Redesigning a minibinder against a rosid LEA-2 domain protein

The target, a late embryogenesis abundant protein of the LEA-2 subgroup: MKIKSPKFRVRSASFSDFEVGNGTSPSFNLDMDVKFGVKNTNFGHFNYEDGIVEFEYRGTRIGQVNVYEARARARSTRKVADSLELTSNGLSANSQSQLASDISSGIIPITSASKLDGKIHLMKVIKKKKFAHMNCTMEIVLATQSVQNIVCK

The starting binder, 68 residues long: EDFLELLSDEELRRFGRYFRRDAEEFLRNYYNNENDEDYEYEEEDLEEYLRGYEELYLEYLRVVRRRQ

A model of the two together, with the target as the first chain:
């Protein structure tokens, strides 16, 4: 019998505010509602500590959100909903050039990453340290103001 | 990786005592999930849990027998 690492994934995302500028200074300010999942396929529960999910645009952090400590039950997915701001304010001049191109194409690619530290508890006897890693890519579609093609490793 | 073989005799006895309790808790949560918006279960989760429970219990009995 093998204790497995749980999986931490972006399940879906949508926008409650969607401001994108394209001109001499391309920019975005987005309020994103995101649903995460902690999938635990073990026969015991996964207790994890507070974590942070970071969102990046082409290597630059554009937003982050805290995830509170919780439990993911045996053979289940724990759902976590949160909201965060994504902003282009910190982009370098080179990254702003890339953003202008992405806006022209109608698609802004972003990534998310996280690591939840926790322990699997099995039969009140076994406690095993495990990590739930997140590494997802997704696309912001300007025409529909939506997120598509969420792929997590 | 055979975690059961690494347990002390006392830990192994405790493991056996909690088998049914953990299974009952899973079944309760699985069948009462309609009132729990924080969790999602798939149909395969029941099947995989029951299969894994049987496999783990047989492995437990094998380890207990070997220590006798």
């Amino acid at each position: 019998m093998k204790i497995k690492s749980p999986k931490f994934r972006v399940r879906s995302a949508s926008f409650s505010d969607f401001e994108v500028g394209n001109g001499t200074s391309p920019s975005f300010n987005l309020d994103m509602d995101v649903k995460f999942g902690v999938k635990n396929t073990n026969f015991g529960h996964f207790n994890y500590e507070d974590g942070i999910v970071e969102f990046e645009y082409r290597g630059t952090r554009i937003g982050q959100v805290n995830v509170y400590e919780a439990r993911a039950r045996a053979r289940s997915t724990r759902k976590v909903a949160d909201s965060l701001e994504l902003t282009s304010n910190g982009l370098s001049a080179n990254s702003q050039s890339q953003l202008a191109s992405d806006i022209s194409s109608g698609i802004i690619p972003i990534t998310s990453a996280s690591k939840l530290d926790g322990k699997i508890h099995l039969m009140k006897v076994i406690k095993k340290k495990k990590f739930a890693h997140m590494n997802c890519t997704m696309e912001i579609v300007l025409a529909t103001q939506s997120v598509q093609n969420i792929v997590c490793k | 990786e055979d975690f059961l073989e690494l347990l002390s005799d006392e830990e192994l006895r405790r493991f056996g005592r909690y088998f049914r309790r953990d299974a009952e808790e899973f079944l309760r949560n699985y069948y009462n999930n309609e009132n729990d918006e924080d969790y999602e279960y798939e149909e395969e989760d029941l099947e995989e849990y029951l299969r894994g429970y049987e496999e783990l219990y047989l492995e437990y009995l094998r380890v207990v027998r070997r220590r006798q």

The site had two faces. One was largely hydrophobic, built from the target's Met1, Ile3, Phe43, Leu122, Met123, Val125 and Ile126, with Lys124 among them. The other was basic, running from Arg71 to Lys79, with Arg11 and Lys39 nearby. The binder started with two helices joined by an acidic loop, which paired its backbone with the target strand at Thr77 and Lys79. All structures and outcomes here were computed, and none was confirmed by experiment.

Round 1. The binder took three swaps: arginine 14 to valine, tyrosine 41 to asparagine and glutamate 48 to tryptophan. Arg14 had grazed the target's Met123 to Val125, while Tyr41 and Glu48 lay against its Arg75, the tyrosine also covering Ser76. Predicted affinity was essentially unchanged, so the start remained the running best. Val14 settled on Val125 while the other two only brushed Arg75, and gains may have offset losses.

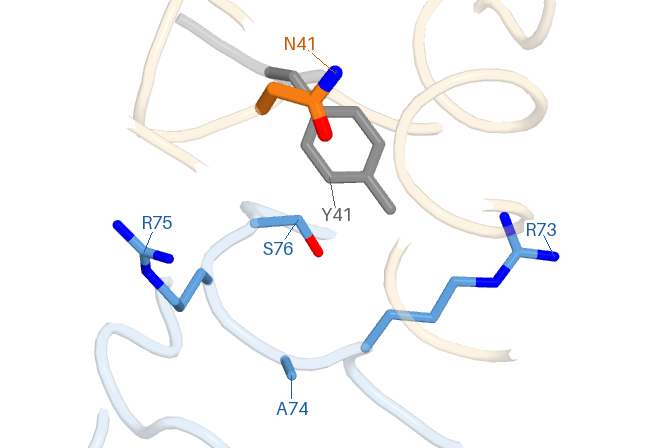
Tyrosine 41 to asparagine beside the target's Arg75 and Ser76, with the old side chain gray, the new one orange and target residues blue. Throughout, dashed lines are the polar contacts of just the one model drawn; the description keeps to bonds found in a majority of the models.

Round 2. Glutamate 44, in marginal contact with the target's Arg75, was changed to lysine. The model suggested this binder would bind no differently, and it was not kept. Lys44 sat near the target's Lys39, but a flexible, peripheral side chain can presumably tolerate a like charge.

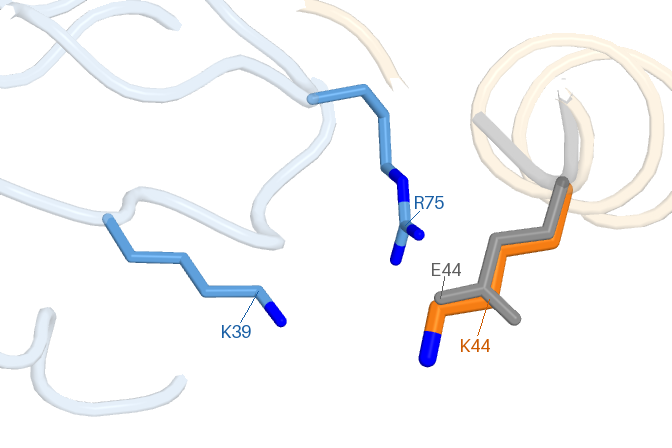
Glutamate 44 to lysine, with the target's Lys39 and Arg75.

Round 3. The swaps were phenylalanine 3 to tyrosine, aspartate 36 to isoleucine and aspartate 45 to arginine. Phe3 had rested on the target's Ile126, and the aspartates had formed salt bridges with its Arg73 and Arg75, respectively. For this variant, predicted binding deteriorated sharply. Tyr3 reached further, to Met1, Ile3 and Lys128, but Ile36 and Arg45 lost steady contact. I suspect the charge reversal facing Arg75, though it was not tested alone.

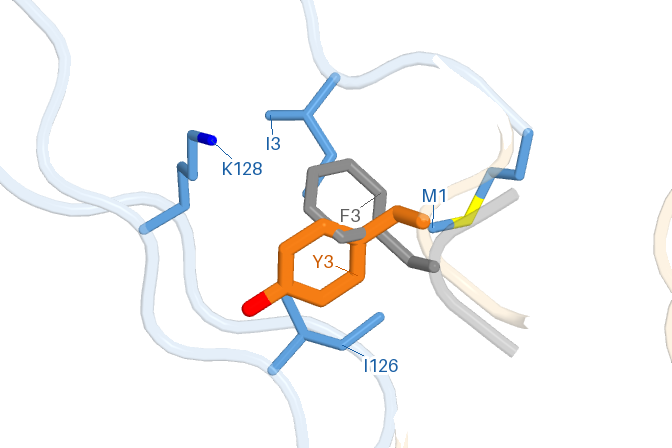
Phenylalanine 3 to tyrosine, with the target's Met1, Ile3, Ile126 and Lys128.

Round 4. Glutamate 40 to glycine altered a loop residue that had a salt bridge to the target's Arg11 and a backbone hydrogen bond to Thr77. Computed affinity was greatly reduced. The Thr77 bond survived, but the salt bridge went, as did the binder's backbone bond from Glu37 to the target's Lys79. Glycine probably both removed a charge anchor and loosened the loop.

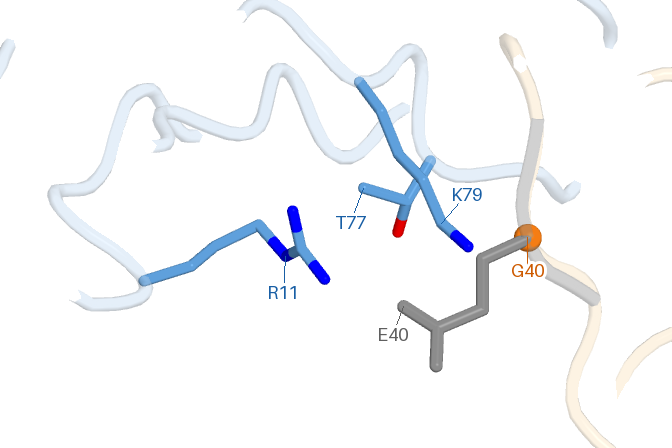
Glutamate 40 to glycine, with the target's Arg11, Thr77 and Lys79.

Round 5. Next came phenylalanine 3 to leucine, aspartate 36 to asparagine and glutamate 48 to methionine, at positions touching the target's Ile126, Arg73 and Arg75, respectively. This binder was predicted to bind better and became the running best. Leu3 nestled among Met1, Ile3 and Ile126, Met48 lay along Arg75, and Asn36 gave up the Arg73 salt bridge. Better nonpolar packing may explain the gain, but no single swap can be credited.

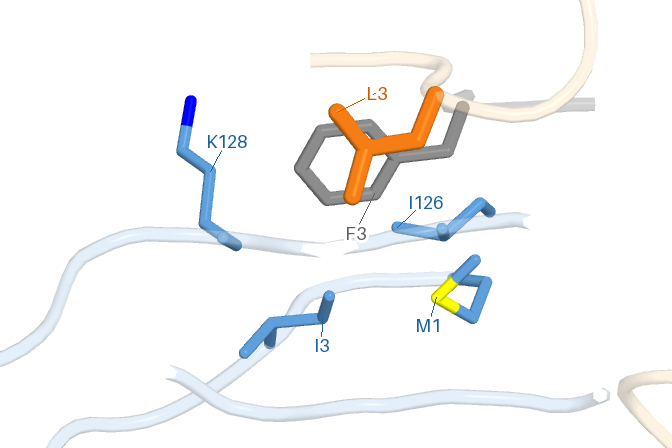
Phenylalanine 3 to leucine, with the target's Met1, Ile3 and Ile126.

Round 6. Leucine 4 to lysine was paired with phenylalanine 26 to leucine. Leu4 had skimmed the target's Met1 and Ile126, and Phe26 had pressed against its Arg75. Modelled binding deteriorated severely, and the binder could not be placed reliably. With no contacts to read, I can only guess at a charge beside the hydrophobic face or the loss of a ring against arginine.

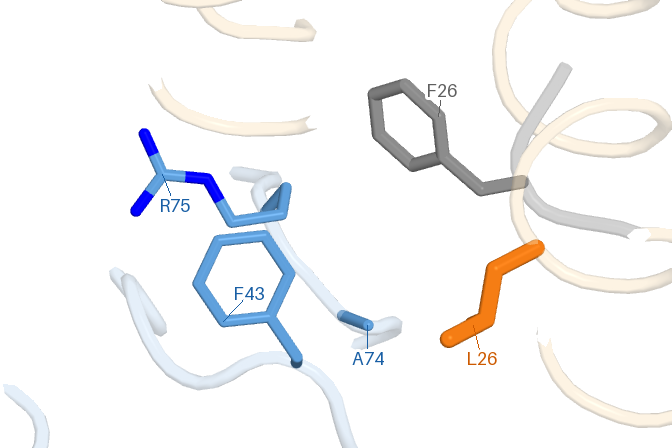
Phenylalanine 26 to leucine, with the target's Phe43, Ala74 and Arg75.

Round 7. The swaps were aspartate 38 to tyrosine and glutamate 55 to methionine. Asp38 had leaned on the target's Arg78 and paired its backbone with Lys79; Glu55 had no stable partner. Predicted affinity stayed about level, and neither swap was kept. Tyr38 preserved both interactions, suggesting that the backbone mattered more here than the charge.

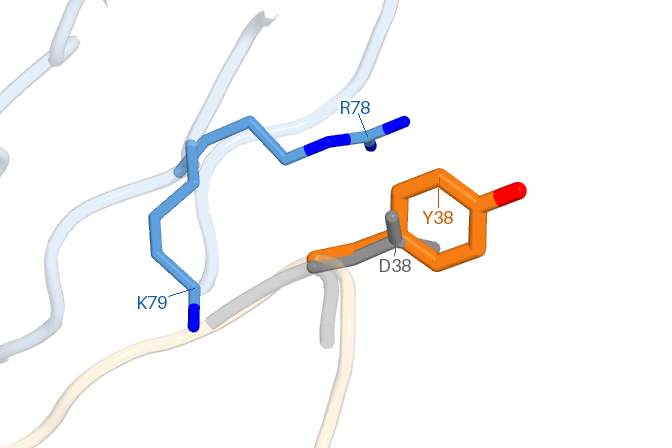
Aspartate 38 to tyrosine, with the target's Arg78 and Lys79.

Round 8. Glutamate 55 to methionine was tried alone, again at a position clear of the target. The binder was expected to bind no differently, and the running best stood. Met55 found no partner either, which implied that Tyr38 had also been roughly neutral.

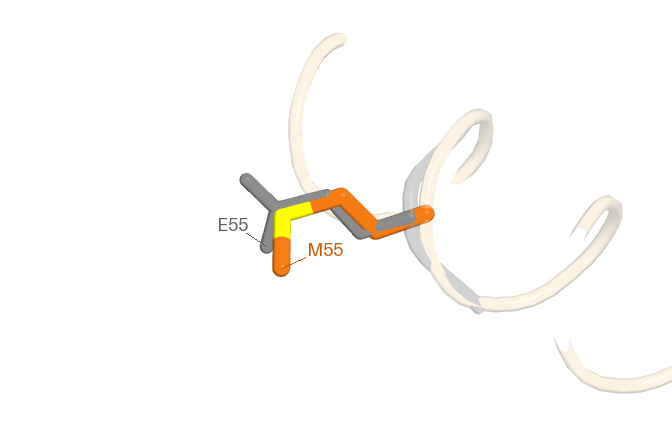
Glutamate 55 to methionine, with no target residue close enough to draw.

Round 9. Three loop swaps followed: asparagine 36 to glutamine, glutamate 37 to aspartate and tyrosine 39 to asparagine. The first two residues had made only glancing contacts, whereas Tyr39 had spanned the target's Ala72, Arg73 and Arg78 and hydrogen-bonded to the Arg71 backbone. Predicted binding deteriorated. Asn39 bonded to Ser76 and the Arg73 backbone, and Asp37's backbone to Lys79, but these probably could not replace the ring's reach to Arg71 and Ala72.

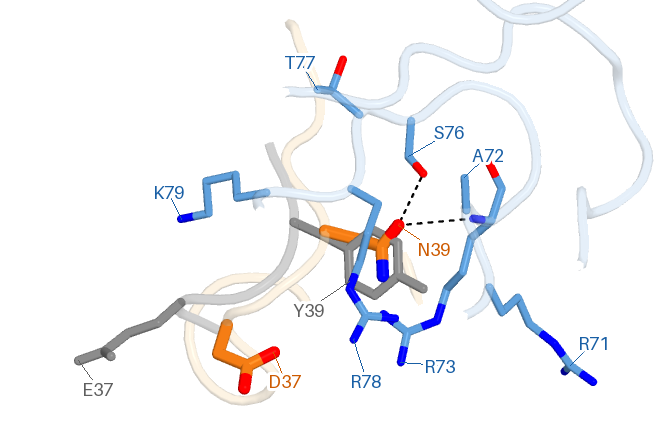
Tyrosine 39 to asparagine and glutamate 37 to aspartate, along the target's Arg71 to Lys79.

Round 10. Phenylalanine 15 to leucine came with phenylalanine 26 to isoleucine. Phe15 had covered the target's Leu122, Met123, Val125 and Ile126, and Phe26 its Arg75. Computed affinity fell steeply, and no trustworthy arrangement of the complex emerged. Each face had lost an aromatic ring, and either loss could have been responsible.

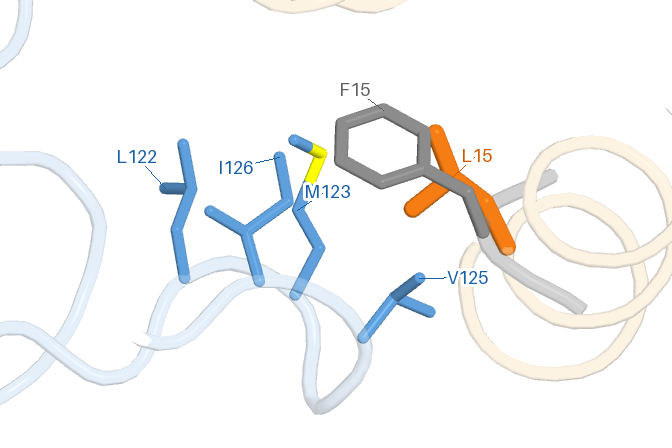
Phenylalanine 15 to leucine, with the target's Leu122, Met123, Val125 and Ile126.

Round 11. The binder received phenylalanine 15 to alanine, aspartate 45 to glutamate and tyrosine 49 to phenylalanine. Phe15 had sat on the hydrophobic face, Asp45 had paired with the target's Arg75, and Tyr49 had touched Phe43 and Arg75. It was predicted to bind far worse. Glu45 and Phe49 retained those contacts, while Ala15 reached only Met123, making the lost packing the likeliest cause.

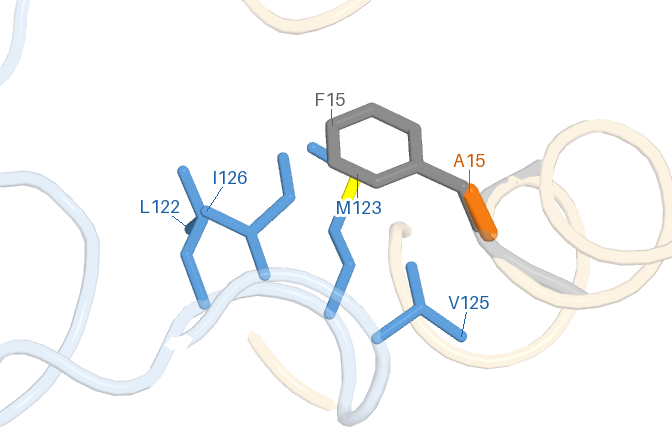
Phenylalanine 15 to alanine, with the target's Leu122, Met123, Val125 and Ile126.

Round 12. Leucine 56, which rested on the target's Met1, was changed to methionine. Modelled binding persisted much as before, and the swap was set aside. Met56 extended to the target's Phe43, but the binder's Phe15 slipped off Val125, perhaps cancelling the benefit.

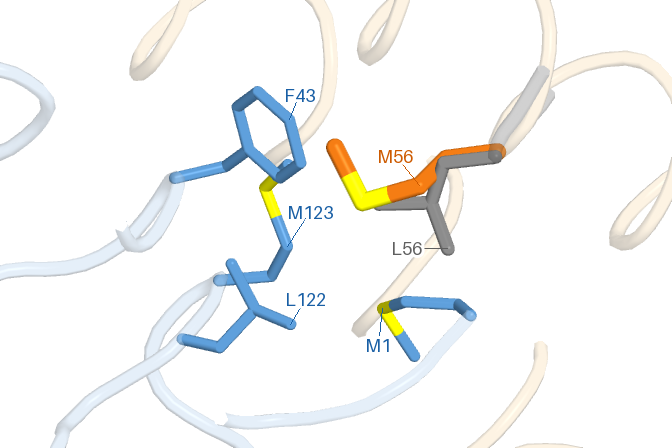
Leucine 56 to methionine, with the target's Met1, Phe43, Leu122 and Met123.

Round 13. Leucine 56 to methionine was tried with tyrosine 18 to asparagine. Leu56 had touched the target's Met1, and Tyr18 its Met123 and Lys124. Predicted affinity improved, and both swaps entered the running best. Asn18 kept its neighbours and added a hydrogen bond to the Met123 backbone, while Met56 now reached Met1, Phe43, Leu122 and Met123. Since Met56 alone had been neutral, Asn18 made the difference, at least in its company, perhaps by allowing a closer fit.

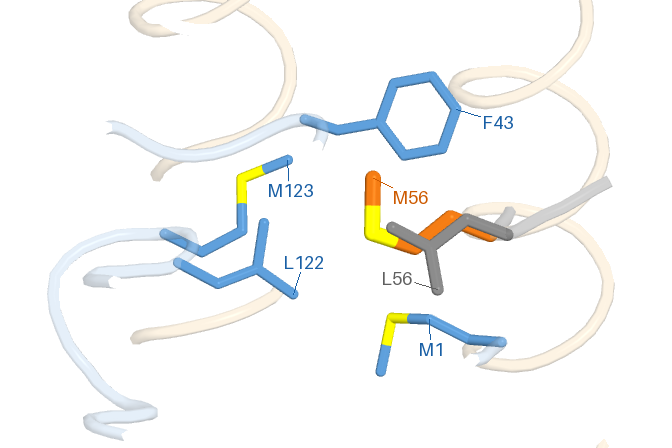
Leucine 56 to methionine, shown among the target's Met1, Phe43, Leu122 and Met123.

Round 14. Arginine 14, now lying on the target's Val125, was changed to glutamine. This binder was expected to bind about as well and was not kept. Gln14 held the contact, although the binder's Leu7 and Glu11 lost theirs with Val125. The positive charge seemed dispensable.

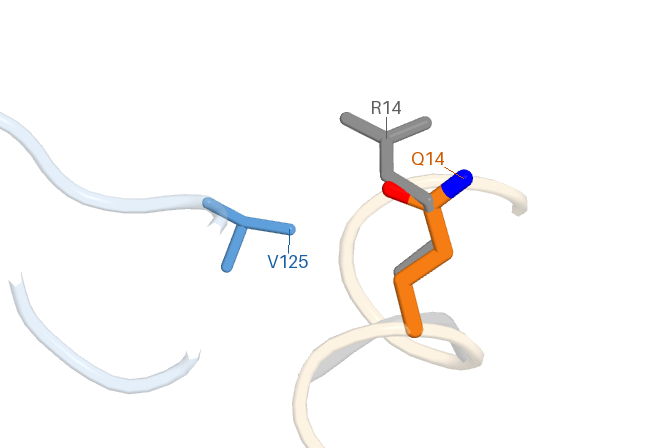
Arginine 14 to glutamine, with the target's Val125.

Round 15. Phenylalanine 19, in contact with the target's Met123, was changed to leucine. Predicted binding improved, giving a new running best. Leu19 still touched Met123, and salt bridges appeared from the binder's Asp22 to the target's Lys124 and from Glu44 to its Arg75. The smaller side chain may have let the helices reseat, since the local contact alone did not explain the gain.

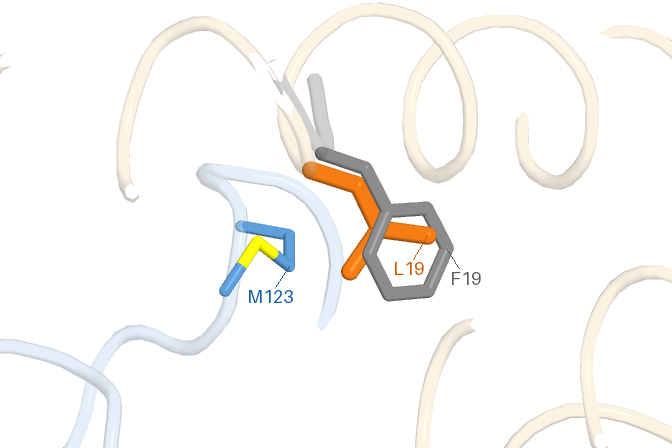
Phenylalanine 19 to leucine, with the target's Met123.

Round 16. The swaps were leucine 3 to phenylalanine, phenylalanine 26 to glutamate and glutamate 37 to glutamine. Leu3 had touched the target's Met1 and Ile3, Phe26 its Arg75, and the Glu37 backbone its Lys79. Computed affinity was greatly reduced. Phe3 packed more widely and Gln37 kept its bond, but Glu26 left Arg75 for Ala74, and the Glu44 salt bridge vanished. An acid apparently could not replace the ring against that arginine.

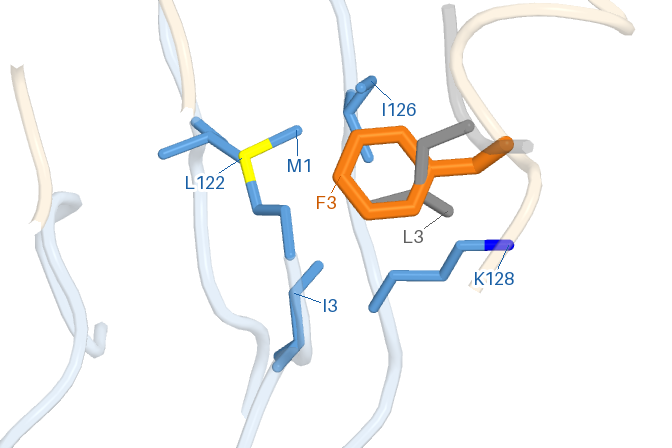
Leucine 3 to phenylalanine, with the target's Met1, Ile3, Leu122 and Ile126.

Round 17. Leucine 3 to glutamine was combined with phenylalanine 15 to valine and tyrosine 49 to serine. Leu3 and Phe15 had shared the hydrophobic face, and Tyr49 had spanned the target's Phe43 and Arg75. The binder was predicted to bind worse. Gln3 packed only on Ile126 and Val15 only on Met123, while Ser49 hydrogen-bonded to Arg75 but lost Phe43. Thinner nonpolar packing was the probable cost.

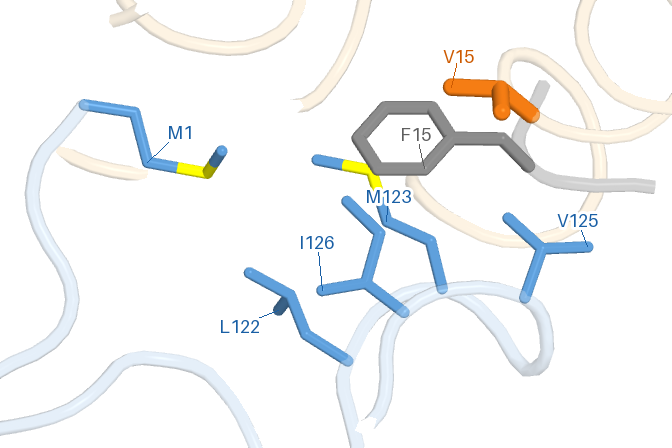
Phenylalanine 15 to valine, with the target's Met1, Leu122, Met123 and Ile126.

Round 18. The swaps were glutamate 37 to methionine, aspartate 45 to glutamate and tyrosine 49 to glycine, at positions meeting the target's Lys79, its Arg75, and both Phe43 and Arg75, respectively. Modelled binding deteriorated sharply. Met37 and Glu45 kept their interactions, but Gly49 hardly reached either partner, and the binder's Glu44 and Met48 let go of Arg75. Glycine probably left a gap and weakened the helix, although Glu45, present in both this and round 11, could not be cleared.

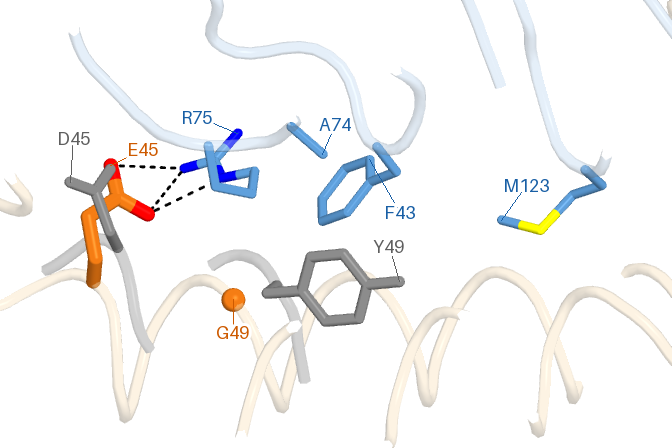
Tyrosine 49 to glycine and aspartate 45 to glutamate, with the target's Phe43 and Arg75.

The best design overall came from round 15. It carried Leu3, Asn18, Leu19, Asn36, Met48 and Met56, had a confidently modelled interface, and was predicted to bind far better than the start.

Its sequence: EDLLELLSDEELRRFGRNLRRDAEEFLRNYYNNENNEDYEYEEEDLEMYLRGYEEMYLEYLRVVRRRQ

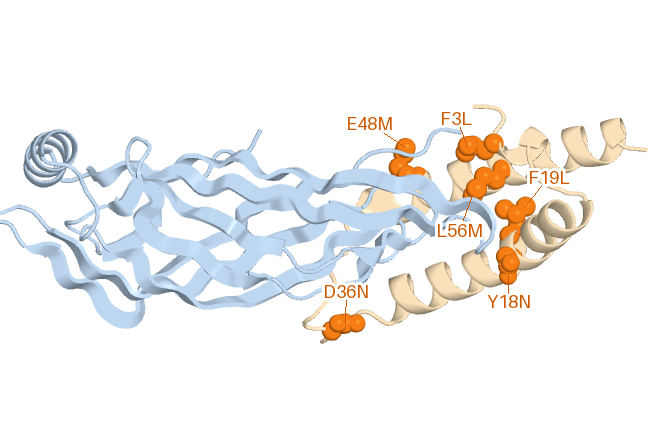
The final complex, with the target pale blue, the binder pale orange and side chains that differ from the start as orange spheres.

On the hydrophobic face, the predictions favor a binder with phenylalanine at 15, flanked by flexible nonpolar side chains such as Leu3, Leu19 and Met56, and with Asn18 bonding to the target's Met123 backbone. Around the target's Arg75, they favor rings at binder positions 26 and 49 and aspartate at 45. In the loop, they favor Tyr39 across Arg73 and Arg78, Glu40 paired with Arg11, and an intact backbone pairing with the target strand. Binder positions 14, 38, 44 and 55 tolerated the changes tried. The predictions argue against glycine at 40 and, less firmly because those swaps came in groups, against a positive charge at 45 or the loss of the rings at 15, 26, 39 and 49.